# Mutations in a nanobody designed against gamma-glutamylcyclotransferase

Target, gamma-glutamylcyclotransferase from Ditrysia: MKMYEPDTFLYYSYGANLLTSRIHMHNPTAEFLSIARLDNYRLDFITYSKFWGGPTGTLVPTANAHVWGAIWRLHINDMTSLDAQKLVEVKKYYIKYVKVLTPYMGTFLCRAYIQTVNPLPRSDNDVIPIENWPSRTYKKVIILGALEHGLPNYYIEYLKKLKHNGEEAYWRAACLLKRYSENEPCQCRVPGRIPRRPLKLDMNMLRNKKVEKINILKNNIYLQ

Starting nanobody: QVQLQESGGGLVQAGGSLRLSCAASGRTSRISNMGWFRQAPGKEREFVAAVTRSGRFTYNADSVKGRFTISRDNAKNTVSLQMNSLKPEDTAVYYCAAMLPDRRRNGHFIYWGQGTQVTVSS

Co-folded model of the target and the binder:
């Protein structure tokens, strides 16, 4: 029996596309393969998104740090949709192929998206500046995707400790959260917006200058 | 919550074939990938093959590529491993594996079967 070489590609997601209901909005062929660790990068946020109400995720080269994410296999026909979602044509993100390590199936070379204007390197003691804090909704979607696929507990605790700017995304993000909680097909293309005023920044976040230091050098996450 | 039962192991001559099967029972609706691992005496357990939840995509270790074929029947909650052109180096205990997220521990769990012995004689 021959091994089938379908017209597919591998995509590494570390942001909102961790959540299955999110990636399927525009990439219906996506199929989860595995969680995976990307070494020598860290998660950061930059460049405001009107859809999310705040900065969106990126990867910053950072020695001895790592990111956890998910590997998706998509049909090649979804590549254009994925690139459009990432605004590659207007150079918000650029494409980079990265090697990622799975807990049990070895390494894979995957398409990933990194923002063209990227944060400068940060030391382990630096905090993400308030202008780079993601929206409350964006952070929640990342955490829900991480929980859905079972990213390592220490990484989920790190994600939970990220600060947010107090803003909520508009109607499409509410649809994502409703679908996740109700296990129903998304109807995100239905006309009409959920009328929602962006929340003001949480003043306690502005006054809280201490952020728990994350251990971004931790490598061991194999589960029993 | 998930129980895995392997079958189909045995003794076979080099160049021969075997088909392993694994039936999943219990709370199977959350199983994502299924696969096979093997462990030879004195060696660490190693990945052999995996198949995605839909059954559409398969992944093989390099050592078995072209010889082993994994398949999945979601209606029967089974995964199978067709092993052709067997070599003495394929001698091992073969374990069925199922991956599930564990929401309490915020990680993926691998559930293991009991294992089935495959012995390839020269």
């Amino acid at each position: 029996m021959k091994m089938y070489e379908p017209d597919t590609f591998l995509y590494y997601s570390y942001g909102a596309n961790l959540l299955t209901s999110r990636i399927h909005m525009h990439n219906p062929t996506a199929e989860f393969l595995s969680i995976a660790r990307l070494d020598n990068y860290r998660l950061d946020f930059i460049t405001y998104s009107k859809f999310w109400g705040g900065p969106t995720g990126t990867l910053v080269p950072t020695a001895n740090a790592h990111v956890w994410g998910a590997i998706w296999r998509l049909h090649i026909n979804d590549m254009t949709s994925l690139d459009a979602q990432k605004l590659v044509e207007v150079k918000k993100y650029y494409i980079k192929y990265v090697k990622v390590l799975t807990p049990y199936m070895g390494t894979f070379l995957c398409r990933a998206y990194i923002q063209t204007v990227n944060p400068l390197p940060r030391s382990d003691n630096d905090v993400i500046p308030i202008e780079n804090w993601p929206s409350r909704t964006y952070k929640k979607v990342i955490i829900l995707g991480a929980l859905e696929h079972g990213l390592p507990n220490y990484y989920i605790e790190y994600l939970k400790k990220l600060k947010h700017n107090g803003e909520e995304a508009y109607w499409r993000a509410a649809c994502l959260l409703k679908r996740y909680s109700e296990n129903e097909p998304c109807q995100c293309r239905v006309p009409g917006r959920i009328p929602r005023r962006p929340l003001k920044l949480d003043m306690n976040m502005l006054r809280n200058k201490k952020v728990e230091k994350i251990n971004i050098l931790k490598n061991n996450i194999y589960l029993q | 919550q998930v129980q895995l039962q392997e079958s189909g192991g045995g003794l076979v001559q080099a160049g021969g074939s075997l088909r392993l099967s694994c039936a999943a029972s219990g709370r199977t609706s959350r199983i994502s990938n299924m696969g096979w691992f093997r462990q030879a005496p004195g060696k660490e357990r190693e990945f052999v093959a995996a198949v995605t939840r839909s059954g559409r995509f398969t992944y093989n270790a390099d050592s078995v590529k072209g010889r082993f074929t994994i398949s999945r029947d979601n209606a029967k909650n089974t995964v199978s491993l067709q092993m052709n052109s067997l070599k003495p180096e394929d001698t091992a205990v073969y374990y069925c594996a199922a991956m599930l997220p564990d929401r309490r521990r915020n990680g993926h769990f691998i559930y293991w079967g009991q294992g089935t012995q495959v012995t390839v004689s020269s």

All structures and binding outcomes here were predicted by computation, and none came from an assay. Numbering is sequential along each chain, not by an antibody scheme.

In the starting model, CDR2 lay against target Thr8, Glu31, Leu33, Arg73 and Phe108, all in strands, and CDR1 hydrogen-bonded to the backbone there. Framework Phe37 and Phe47 covered target loop residues Tyr104 and Met105. CDR3 reached target Phe32 and Tyr104 and the helical Leu147 and His149. Each mutant was built on, and compared with, the best design so far, called the baseline.

## 1. G107A

Introducing G107A was predicted to leave binding about the same, and it was not kept. In CDR3, Gly107 had grazed target Gly150, and alanine added only a marginal contact with target His149. The pose shifted, separating binder Tyr59 from target Phe108.

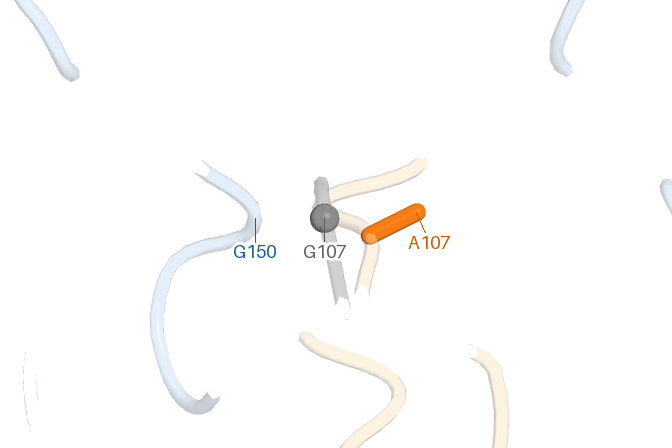
G107A beside target Gly150, with the old side chain gray, the new one orange and the target blue. These views use one predicted model apiece and draw its polar contacts as dashes; a bond that most other predictions lack is treated as absent in the text.

## 2. R103G

R103G made the nanobody a stronger predicted binder and entered the baseline. Neither residue had much contact: arginine skimmed target Tyr180, and glycine target Leu147 and Glu148. However, binder Asn106, Gly107 and His108 gained hydrogen bonds to the backbone of target Glu148, His149 and Gly150, respectively. Glycine's flexibility may have let CDR3 settle against the helix end.

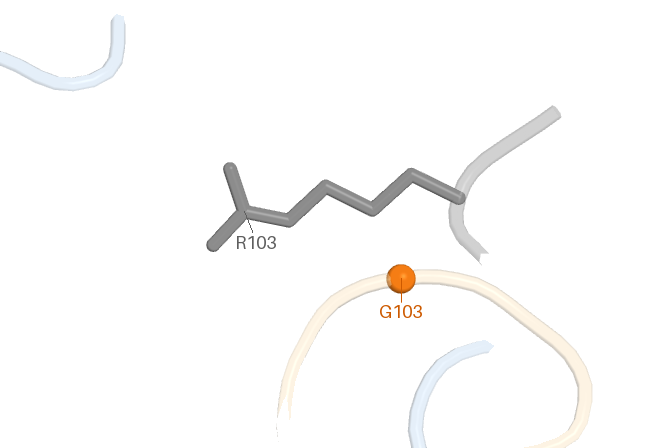
R103G in the binder's CDR3.

## 3. N33K/A50Y/T58Y

The N33K/A50Y/T58Y mutant lost much of its predicted affinity and was discarded. Asn33 in CDR1 had hydrogen-bonded to the backbone of target Phe32 and Leu33. In CDR2, Ala50 had brushed target Met105, and Thr58 target Met3 and Glu5. No reliable complex emerged, and no single mutation could be blamed.

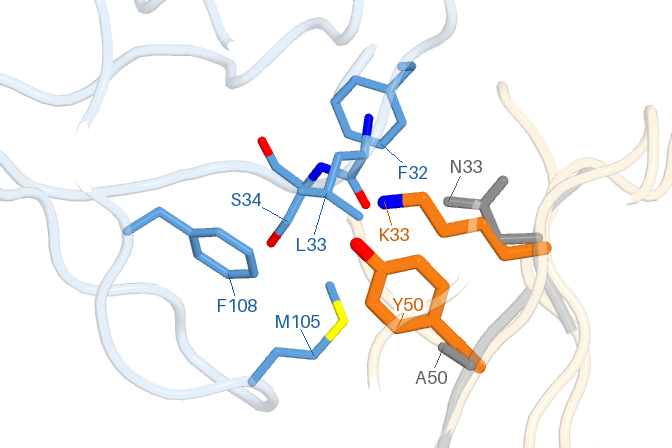
N33K and A50Y with target Phe32, Leu33 and Met105.

## 4. R104P

R104P weakened predicted binding and was dropped. Arg104 in CDR3 had lightly touched target Leu147 and Glu148, whereas proline made no persistent contact. Binder Asn106 lost its backbone hydrogen bond with target Glu148, and binder Phe57 left target Glu5. Proline's restricted backbone may have distorted the loop.

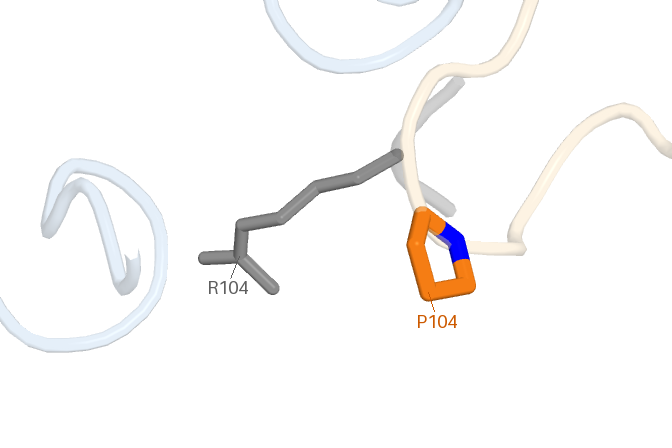
R104P in the binder's CDR3.

## 5. G107Q

Introducing G107Q sharply lowered predicted binding, so glycine stayed. Its backbone had hydrogen-bonded to that of target His149, and the mutant could not be placed with confidence. Glutamine was probably too large for this close approach, although the smaller alanine had been tolerated in the starting design.

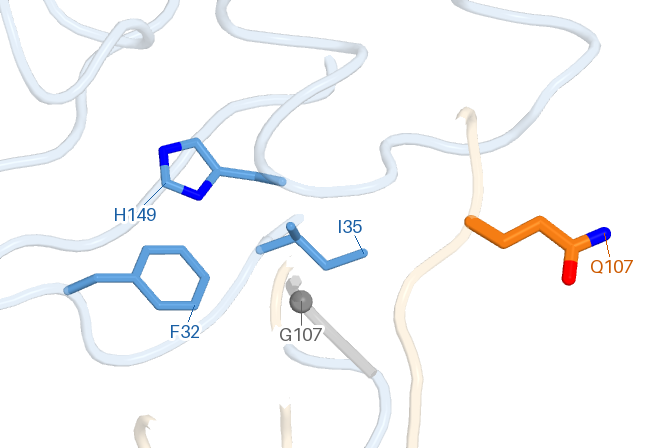
G107Q with target Phe32, Ile35 and His149.

## 6. D102K

D102K yielded a stronger predicted binder and was carried forward. Asp102 in CDR3 had lacked a stable contact, while lysine just reached target Glu148 and Ser181. The charge reversal plausibly suited the acidic glutamate. In the shifted pose, binder Ala50 met target Met105, binder Asn106 gained a hydrogen bond to the target Glu148 backbone, and binder His108 gained one to target Tyr104.

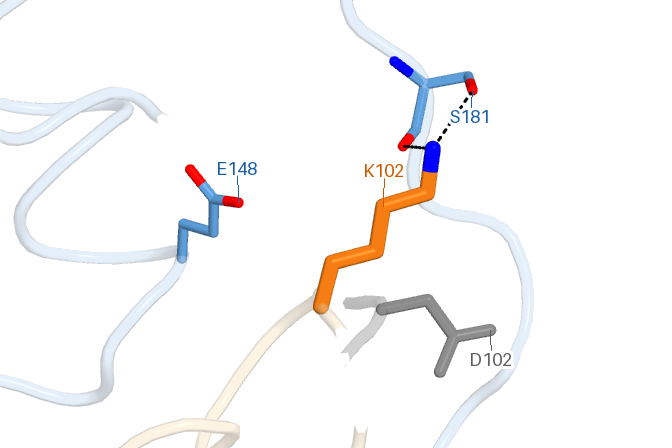
D102K with target Glu148 and Ser181.

## 7. F57E

The F57E mutant suffered a large loss of predicted affinity and was rejected. Phe57 in CDR2 had rested against target Glu5, Thr8, Glu31 and Arg73, and the mutant gave no dependable pose. Glutamate removed a broad aromatic surface and may have repelled the two target glutamates.

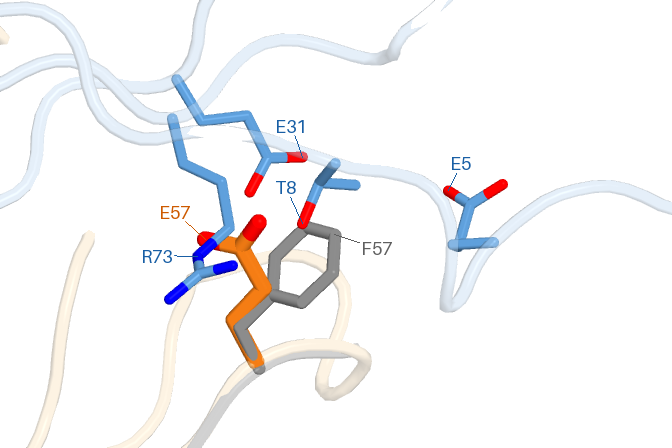
F57E with target Glu5, Thr8, Glu31 and Arg73.

## 8. F57R

F57R greatly weakened predicted binding and was not retained. Arginine might have complemented target Glu5 and Glu31, but the binder's placement was again uncertain. The failure of both charges suggested that this patch depended on packing by the ring.

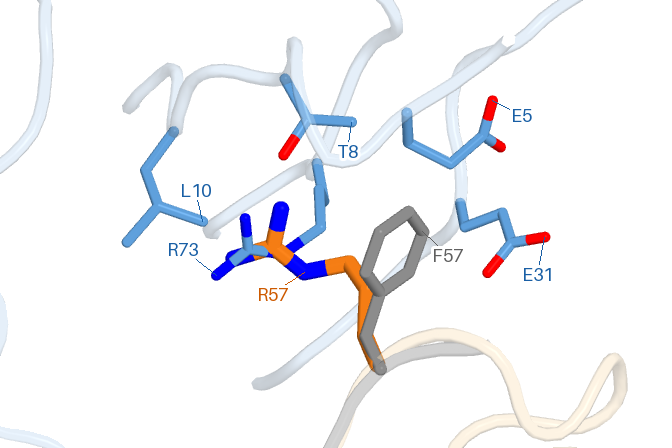
F57R with target Glu5, Thr8, Leu10, Glu31 and Arg73.

## 9. I110K

Introducing I110K lowered predicted binding, leaving the baseline unchanged. Neither residue at this CDR3 position held a consistent target contact. The pose nevertheless moved, parting binder Arg104 from target Leu147 and breaking the hydrogen bonds from binder Asn106 and His108 to target His149 and Tyr104. Isoleucine may have supported the loop's shape.

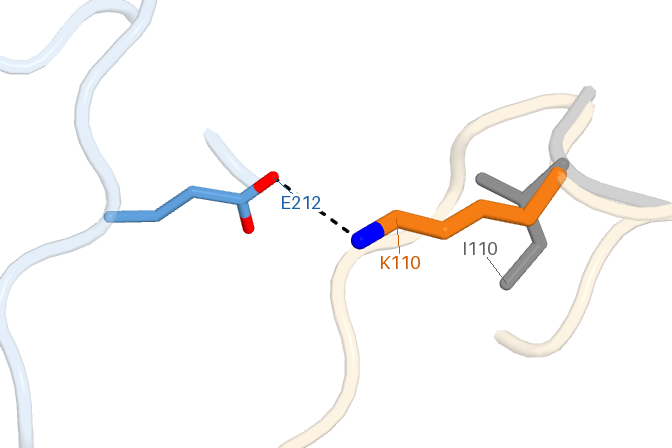
I110K with target Glu212.

## 10. N33L

N33L left a much weaker predicted binder, with no trustworthy pose, and was discarded. Leucine resembles asparagine in size but lacks the amide to hydrogen-bond to the backbone of target Phe32 and Leu33. Those bonds were probably important, consistent with the triple mutant containing N33K.

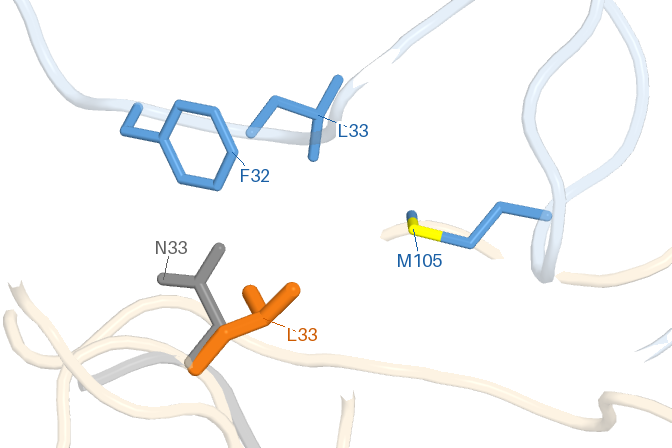
N33L with target Phe32, Leu33 and Met105.

## 11. F109S

The F109S mutant lost a great deal of predicted affinity and was dropped. Phe109 in CDR3 had lain against target Tyr104, and no convincing complex formed without it. Small, polar serine presumably could not replace that aromatic packing.

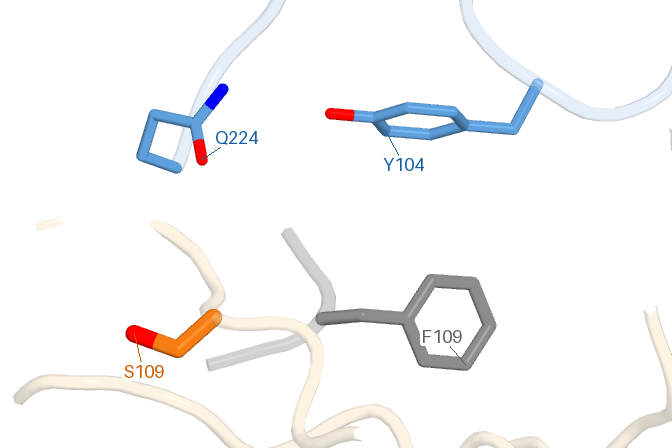
F109S with target Tyr104 and Gln224.

## 12. G103R/N106K/F109L

G103R/N106K/F109L severely weakened predicted binding and was rejected. These CDR3 mutations reversed R103G, replaced the asparagine bonded to target Glu148 and His149, and removed a ring from beside target Tyr104. The resulting pose was unreliable, and their effects could not be separated.

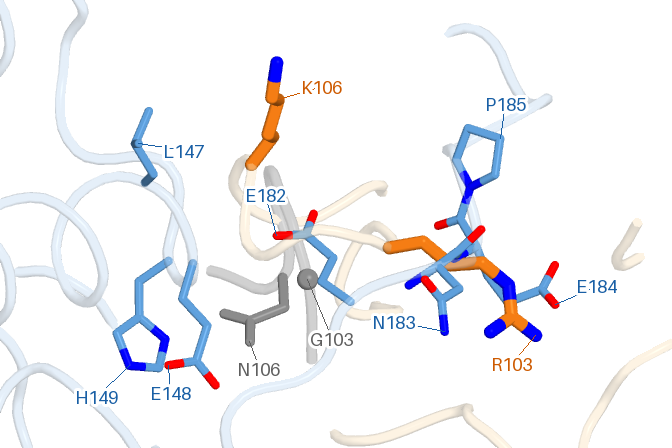
G103R and N106K with target residues including Leu147, Glu148 and His149.

## 13. N106Y

Introducing N106Y greatly lowered predicted binding, and it was not kept. Tyrosine packed against target Phe32, Glu148 and His149 but lost asparagine's hydrogen bonds to the latter two. Binder Phe47 left target Tyr104, and binder His108 lost its hydrogen bond to that residue and its packing against target Gly150. The bulky ring apparently displaced the binder.

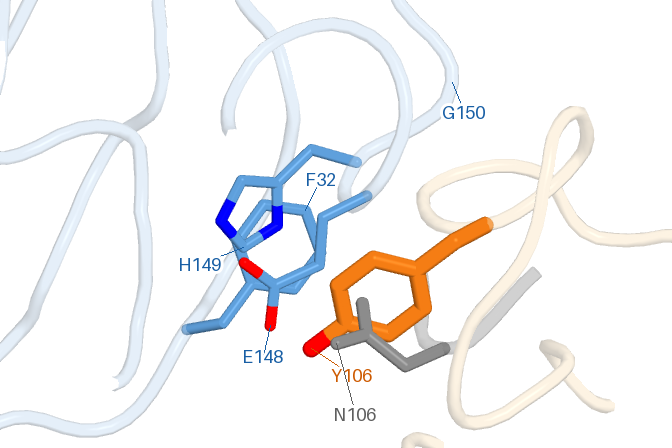
N106Y with target Phe32, Glu148, His149 and Gly150.

## 14. N106A

N106A produced a stronger predicted binder and joined the baseline. Alanine also gave up asparagine's hydrogen bonds, keeping only the packing against target His149. However, binder Gly103 formed backbone hydrogen bonds with target Glu148 and Gly150, and binder Lys102 settled against that glutamate.

These gains apparently outweighed the departure of binder Ala50 and Tyr59 from target Met105 and the lost bond from binder His108 to target Gly150. The contrast with tyrosine suggested that a small side chain let CDR3 fit the helix end better.

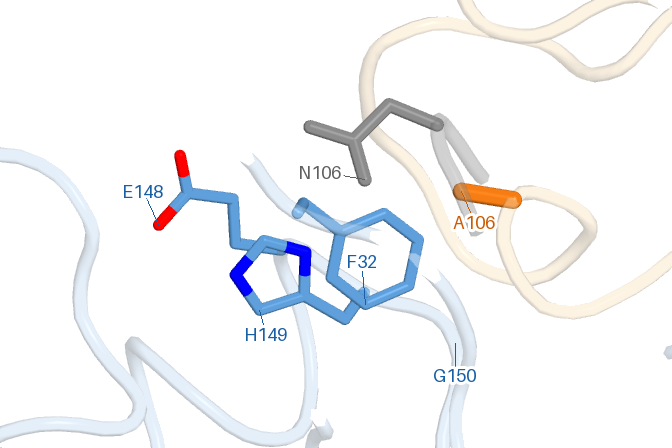
N106A with target Phe32, Glu148, His149 and Gly150.

## 15. H108Y

The H108Y mutant roughly kept its predicted affinity and was not adopted. This CDR3 residue still packed against target Tyr104 but exchanged its hydrogen bond there for contact with target Ile35. The backbone of binder Phe109 gained a bond to target Tyr104, while binder Phe57 left target Glu5. Gains and losses seemed to cancel.

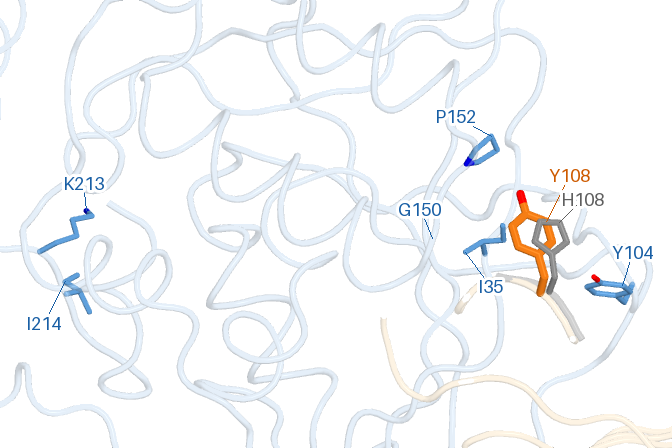
H108Y with target Ile35, Tyr104, Gly150 and Pro152.

## 16. L100K/P101L/H108Y

L100K/P101L/H108Y strengthened predicted binding and became the baseline. Before and after, CDR3 position 100 had no lasting target contact, and position 101 only grazed target Glu148. Tyr108 lost histidine's hydrogen bond but packed against target Ile35, Pro103 and Tyr104. The backbone of binder Ser54 gained a bond to target Glu31, and binder Gly103 lost its bond to target Gly150. Since H108Y alone had been neutral, at least one other mutation probably contributed, though the contacts did not show how.

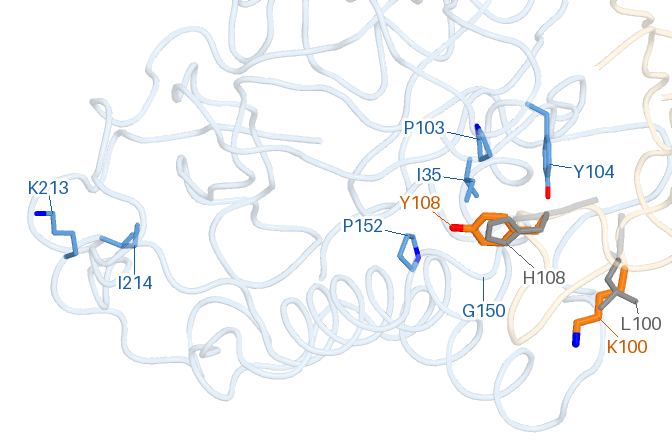
L100K and H108Y with target residues including Ile35, Pro103 and Tyr104.

## The best design and the target's preferences

The best design carried L100K/P101L/D102K/R103G/N106A/H108Y. It was predicted to bind far better than the starting nanobody, through a confidently modelled interface.

Final nanobody: QVQLQESGGGLVQAGGSLRLSCAASGRTSRISNMGWFRQAPGKEREFVAAVTRSGRFTYNADSVKGRFTISRDNAKNTVSLQMNSLKPEDTAVYYCAAMKLKGRRAGYFIYWGQGTQVTVSS

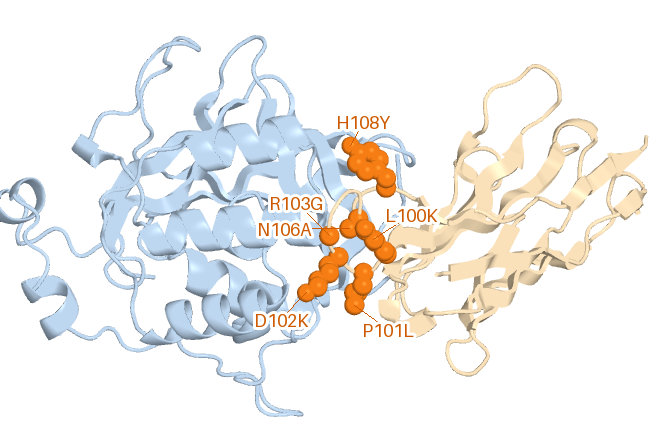
The final complex, with the target pale blue, the binder pale orange and the mutated side chains as orange spheres.

On the target's strands, the predictions favored an amide at binder position 33 for backbone hydrogen bonds and an aromatic ring at 57. Binder Thr52, Ser54 and Arg56 made polar contacts with target Glu31, and binder Tyr59 with target Arg73, but these positions went untested. At the target's Tyr104 loop, the predictions favored keeping binder Phe109, accompanied by the untested framework Phe37 and Phe47 and by tyrosine or histidine at 108.

At the target's helix end, they favored small CDR3 residues (Gly103, Ala106 and Gly107) that allowed backbone pairing, with lysine rather than aspartate at 102. They disfavored bulk at binder positions 106 and 107, proline at 104, lysine at 110, leucine at 33, serine at 109 and either charge at 57.